# Editing a minibinder against a bacterial HIT domain-containing protein

The target is a bacterial HIT domain-containing protein: MSDSIFTKIIKGEISAEKVYEDGLTIAFLTIQPVQPGHTLVVPKKQIDQLWDLPDEDYQALMATSKKVAKRIKDVLGVKRVGVKVIGDEVPHAHVHLIPFNSVAEFQQPPKAASSEELSGMAKKLAF

The starting binder: GRETLTFKKEEIEKEKYKIADFTYYTVIIQPNEEDGELHVYAFIRPKNKKEPSLYEAVLKNNTAVIEAEGVKAFVTRDKDGNVTVIVEEDN

Predicted starting complex, target first:
Amino acid sequence: MSDSIFTKIIKGEISAEKVYEDGLTIAFLTIQPVQPGHTLVVPKKQIDQLWDLPDEDYQALMATSKKVAKRIKDVLGVKRVGVKVIGDEVPHAHVHLIPFNSVAEFQQPPKAASSEELSGMAKKLAF
Amino acid sequence: GRETLTFKKEEIEKEKYKIADFTYYTVIIQPNEEDGELHVYAFIRPKNKKEPSLYEAVLKNNTAVIEAEGVKAFVTRDKDGNVTVIVEEDN
Repeated sequence: MSDSIFTKIIKGEISAEKVYEDGLTIAFLTIQPVQPGHTLVVPKKQIDQLWDLPDEDYQALMATSKKVAKRIKDVLGVKRVGVKVIGDEVPHAHVHLIPFNSVAEFQQPPKAASSEELSGMAKKLAF
Repeated sequence: GRETLTFKKEEIEKEKYKIADFTYYTVIIQPNEEDGELHVYAFIRPKNKKEPSLYEAVLKNNTAVIEAEGVKAFVTRDKDGNVTVIVEEDN
């Protein structure tokens, strides 16, 4: 299996605006957010489906998702942080964390964000 | 639809990306120089999907073509190191 886009980001081959990283997981801003602060949480192990992750990687992924969601909520002051797992296009398990104040915001289509917008958001959120 | 994206050498060194936003696709192009080769990454997202797919080409003879999902990107690099990407959307 060839490297996914997320493996390339983990290896440093593709740049991403990192929010958090530890030994098993990484979190970074999506370049096509649904809402400002939309963050992807990714296990460093490249396995297509979330449910096929070894328990250690699955538990780390969920722990990181919780930490990052709390960070997003606290820093951005949003009402909620929604959680979504899709995995249709990228064969590497990942969790979407989407800040929102209404269901309509959560349901918006993604929009490409400029490098400058993402850099500014990362300065707020990174820890 | 059709858009032309231009990258100066300095923008490539800073790993900038640029956006071609069409009726049916959002396409993000990022040229990146790695180990003396120019790679071009194309993130292609159909508007009815939440996530893009990644496509990659390495320039040979200062050109490359990426064709996927009804999108075609023609890449050329000039003698000054600037890159032009012509992005077309099929229906």

All structures and binding outcomes here are predictions, and none has been checked by experiment.

## Round 1: Y17H

Binder loop residue Y17 rests against target I31 and A113 through S115, hydrogen-bonding to that stretch's backbone. Is the predicted effect of Y17H on affinity positive, negative or null?

Positive, and this variant becomes the running best. Histidine gives up S114 but keeps I31, bonds to the A113 backbone and engages S115 through both backbone and side chain. The smaller polar ring may fit this stretch more comfortably.

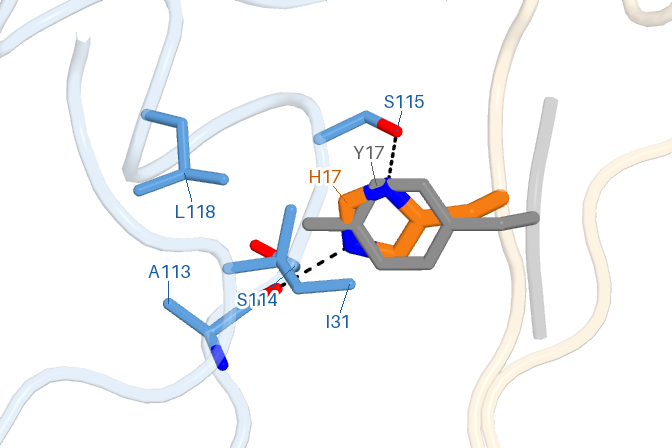
Y17H beside target I31 and A113 through S115, with the old side chain gray, the new one orange and target residues blue. Dashes in these pictures mark polar contacts in a single prediction; some don't hold up in repeat predictions, and the text doesn't count them.

## Round 2: Q30M

Q30, on the binder's third strand, hydrogen-bonds to the backbone of target S15. Should we expect Q30M to bind better or worse than the running best?

Far worse, by prediction. The variant has no reliable placement on the target, possibly because methionine cannot replace the amide's hydrogen bond.

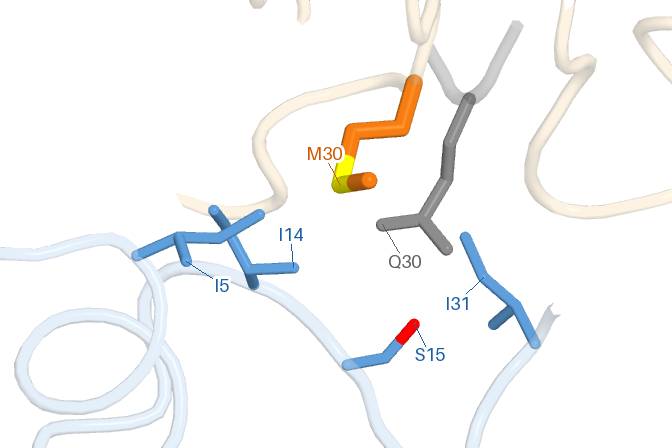
Q30M near target I5, I14, S15 and I31.

## Round 3: F43Y and E51L

On the binder's fourth strand, F43 touches target I31, while loop residue E51 contacts target E89 and hydrogen-bonds to H94 and H96. Do F43Y and E51L weaken or strengthen the modelled association?

They weaken it greatly, leaving no convincing bound structure. Leucine's inability to bond with the histidines is a plausible cause, though the tyrosine may contribute.

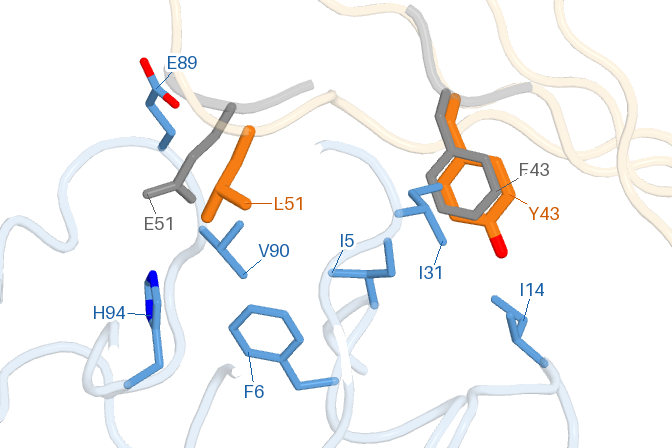
F43Y and E51L with target I5, I14, I31, E89 and H94.

## Round 4: T26Y

T26, on the binder's third strand, only grazes target Q32 and A112. What is the expected binding outcome of T26Y?

Likely far poorer than the running best. The binder's position becomes uncertain, perhaps because there is too little room for an aromatic ring.

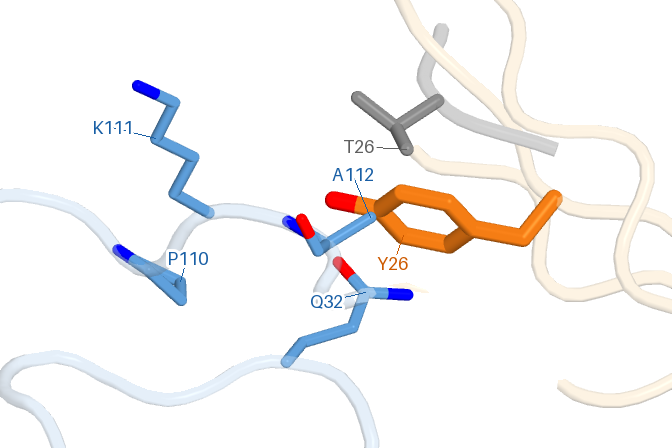
T26Y laid onto the earlier design's pose, near target Q32, P110, K111 and A112.

## Round 5: I19L

I19, on the binder's second strand, sits against target A112 and A113. Which way does I19L move predicted affinity, if at all?

Sharply down, with no dependable complex to inspect. Leucine is similarly hydrophobic, so isoleucine's branching may be what suits this strand and the small alanines opposite.

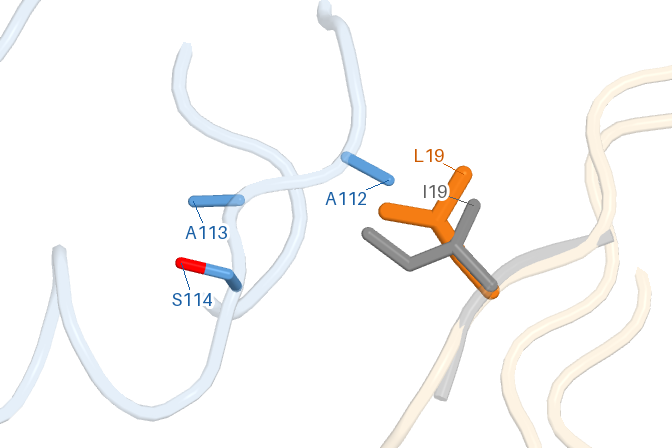
I19L beside target A112, A113 and S114.

## Round 6: E34A

Binder E34, on the third strand, lies against target E13. If you ordered E34A, should you expect better or worse binding?

Neither: the prediction is about the same, so the running best still carries only Y17H. Alanine makes no lasting target contact, suggesting that the meeting of two glutamates contributes little.

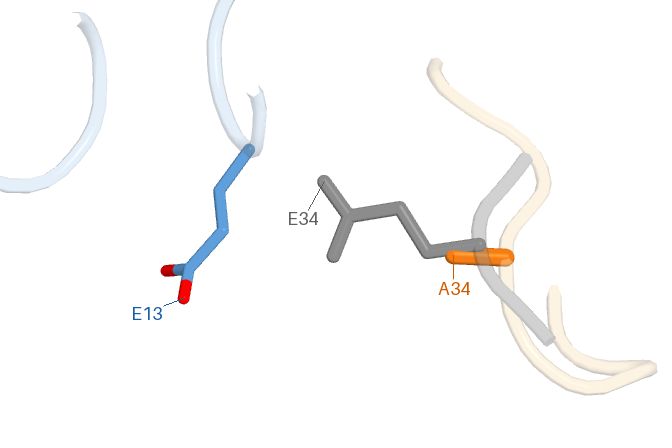
E34A beside target E13.

## Round 7: E15N and R45W

Binder loop residue E15 hydrogen-bonds to target S15. R45, on the binder's fourth strand, packs against and bonds to target Q32 and P110, the latter through its backbone. Do E15N and R45W loosen or tighten the predicted association?

They loosen it. Asparagine still touches S15, and tryptophan covers target Q32, P110 and K111, but those hydrogen bonds disappear, as does binder E51's bond to target H94. Packing alone seems a poor substitute.

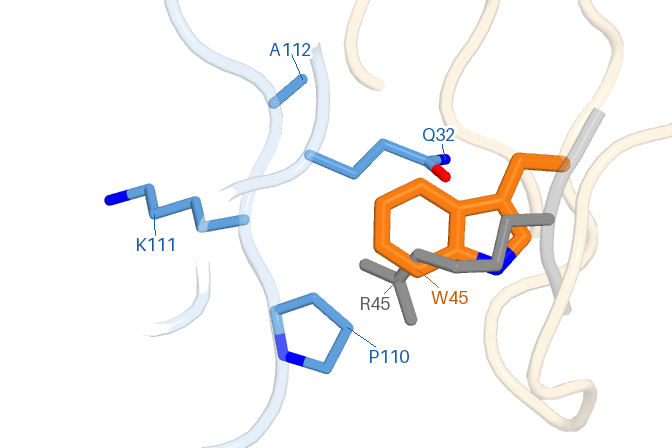
R45W with target Q32, P110, K111 and A112.

## Round 8: E34K, K50F and S53T

Binder E34 touches target E13, binder loop residue K50 sits near the like-charged target K84, and S53, on the binder's fifth strand, has no steady partner. How is binding expected to change with E34K, K50F and S53T?

It likely improves greatly, and all three edits join the running best. Phenylalanine nestles among target V34, H38, K84, I86, H96 and P110. The new lysine touches E13 and bonds to the target's G12 backbone, while threonine brushes target E89. Trading charge repulsion for aromatic packing is an appealing explanation, but no edit is tested alone.

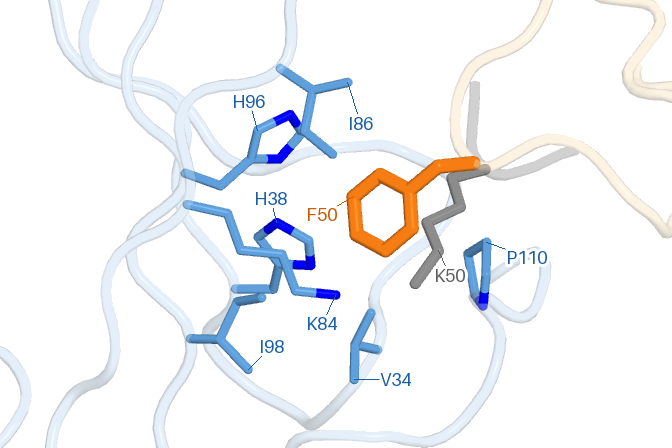
K50F among target V34, H38, K84, I86, H96, I98 and P110.

## Round 9: R45L

Binder R45 still hydrogen-bonds to target Q32 and the P110 backbone. Is the computed effect of R45L on affinity positive, negative or null?

Negative. Leucine touches both residues but bonds to neither, and binder P52 picks up a contact with Q32. Arginine's polar tip probably matters beyond the packing of its stem.

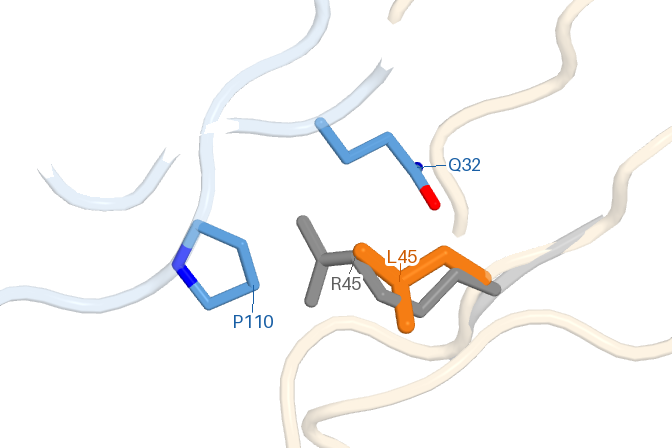
R45L beside target Q32 and P110.

## Round 10: I19K and R45K

Binder I19 covers target A112 and A113, while binder R45 bonds to target Q32 and P110. Is a variant with I19K and R45K predicted to bind better or worse?

Far worse. K19 keeps only A112, and K45 touches both partners without hydrogen bonds. Positive charge alone apparently cannot reproduce arginine's bonding, and it may be unwelcome beside the alanines.

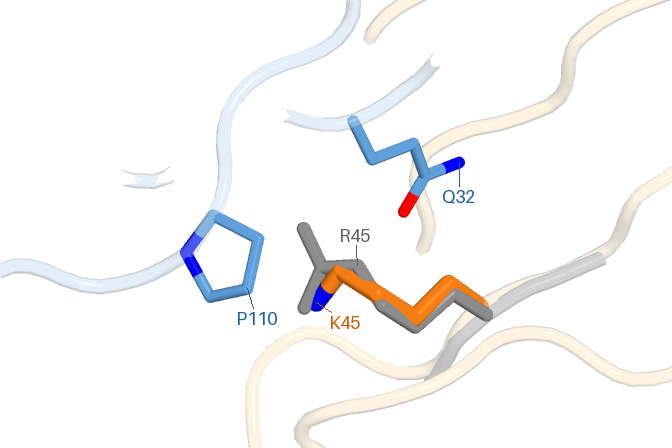
R45K beside target Q32 and P110.

## Round 11: E15G and N32R

Binder E15 bonds to target S15, and N32, on the binder's third strand, bonds to the target's E13 backbone. Do E15G and N32R weaken or strengthen the modelled association?

They strengthen it, and both carry forward. Arginine bonds to the backbones of target G12 and E13. Glycine hardly meets S15, but binder Q30 now bonds there, and binder F43 reaches target I14. Arginine's reach, the room left by glycine, or both could be responsible.

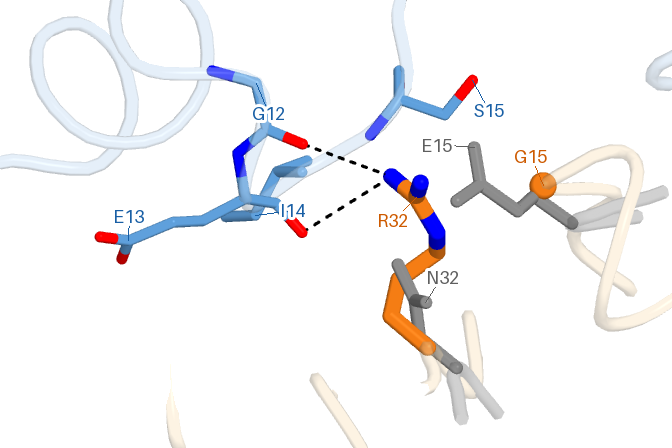
N32R and E15G along target G12, E13, I14 and S15.

## Round 12: Q30T, R32H and F43I

Binder Q30 and R32 bond to the target backbone at S15, G12 and E13, while binder F43 contacts target I5, I14 and I31. What binding outcome is expected from Q30T, R32H and F43I?

Likely poorer than the running best. Threonine loses S15, histidine loses G12 and isoleucine loses I14. The smaller side chains seem to fall short, even though binder Y41 gains contacts with target K8 and E13.

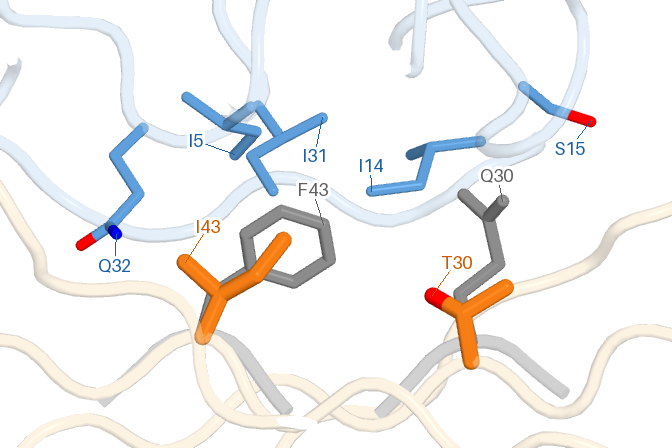
F43I and Q30T with target I5, I14, S15, I31 and Q32.

## Round 13: I19L, R32M and E56K

Binder I19 meets target A112 and A113, binder R32 bonds to target G12 and E13, and the binder's fifth-strand E56 forms a salt bridge with target K8. What do I19L, R32M and E56K do to predicted affinity?

They lower it sharply. Leucine keeps only A112, methionine trades the backbone bonds for contact with target S15, and lysine finds no steady partner. I19L is a suspect, given its result alone, but the others may add to the loss.

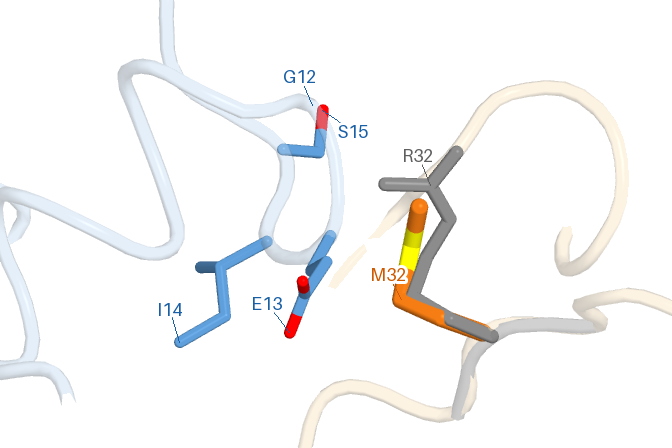
R32M along target G12, E13, I14 and S15.

## Round 14: K16I and K34R

Binder loop residue K16 touches target S115 and forms a salt bridge with E116; binder K34 now forms one with target E13. Would K16I with K34R be expected to bind better or worse?

About the same, so the running best stays. Isoleucine keeps S115 and arginine keeps E13, but both salt bridges go, suggesting that these pairings are dispensable.

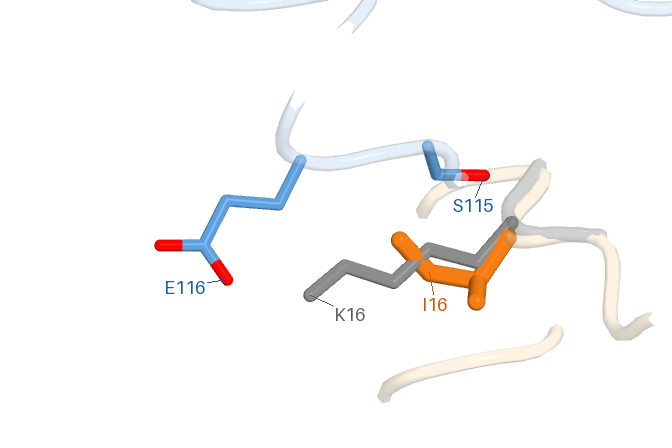
K16I beside target S115 and E116.

## Round 15: K16T, I19K and R45V

Binder K16 contacts target S115 and E116, binder I19 the two target alanines, and binder R45 target Q32 and P110. Do K16T, I19K and R45V strengthen or weaken the computed association?

They weaken it greatly. Threonine only skims S115, lysine keeps just A112 and valine just Q32. Binder F50 also loses target H38 and H96, so the disruption may spread beyond the edited sites.

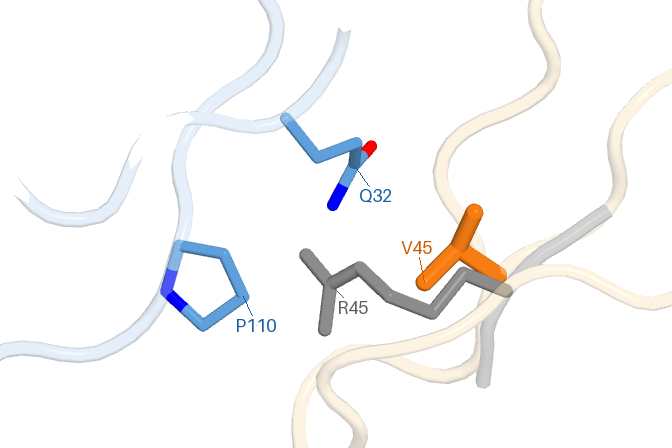
R45V beside target Q32 and P110.

## Round 16: E56D

Binder E56 has its salt bridge to target K8. How should E56D compare with the running best in predicted binding?

Likely comparable, and the edit is not kept. The shorter aspartate scarcely reaches K8, which suggests that this bridge adds little.

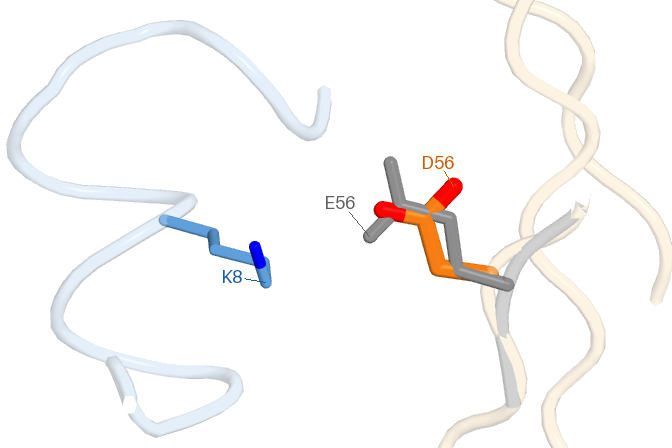
E56D beside target K8.

## Round 17: H17Y, F43Y and E51Y

Binder H17 bonds to target A113 and S115, binder F43 touches target I5, I14 and I31, and binder E51 bonds to target H94 and H96. Is the predicted effect of H17Y, F43Y and E51Y on affinity positive, negative or null?

Strongly negative. Y17 adds target S114 and L118 but loses the side-chain bond to S115, Y43 loses I14, and Y51 keeps both histidine bonds. Undoing Y17H may contribute, but the contacts do not readily explain so large a drop.

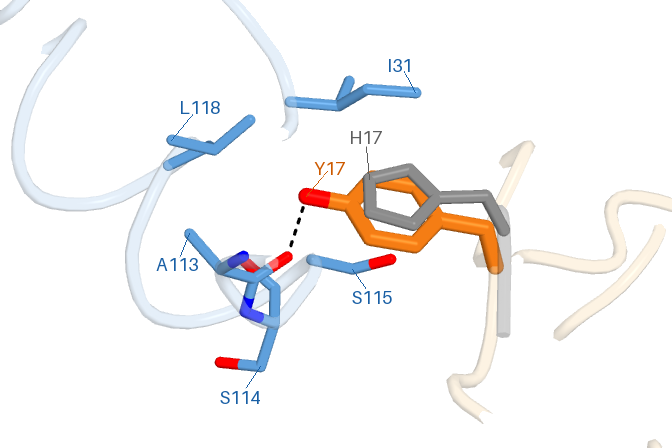
H17Y with target I31, A113, S114, S115 and L118.

## What this target wants

The best design overall comes from round 11 and is predicted to bind far better than the start. It carries E15G, Y17H, N32R, E34K, K50F and S53T: GRETLTFKKEEIEKGKHKIADFTYYTVIIQPREKDGELHVYAFIRPKNKFEPTLYEAVLKNNTAVIEAEGVKAFVTRDKDGNVTVIVEEDN

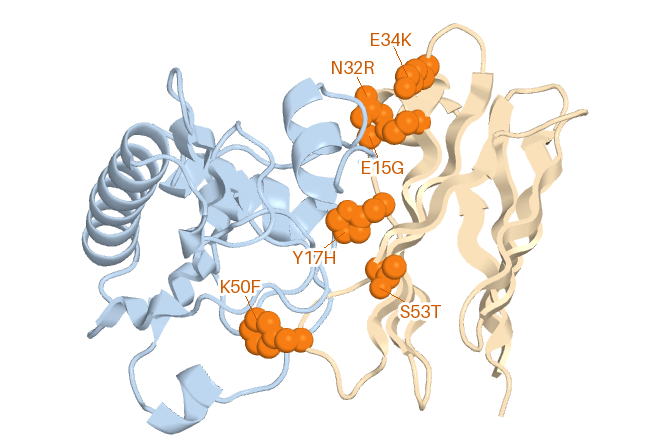
The final complex, with the target pale blue, the binder pale orange and side chains that differ from the start as orange spheres.

The predictions favor well-placed hydrogen bonds, many to the target's backbone. On the binder, that means histidine at 17 for target A113 and S115, glutamine at 30 for S15, arginine at 32 for G12 and E13, and arginine at 45 for Q32 and P110. Binder E51 serves the target's H94 and H96.

They also favor closely fitted hydrophobic side chains: isoleucine at binder position 19 against target A112 and A113, phenylalanine at 43 against I5, I14 and I31, and phenylalanine at 50 in the pocket around V34, I86 and H96. Support for binder positions 32, 43, 50 and 51 comes only from combined edits.

The salt bridges at binder positions 16, 34 and 56 look more negotiable. The predictions argue against a bulky ring at 26, even a leucine swap at 19, and side chains that surrender the hydrogen bonds at 30 or 45.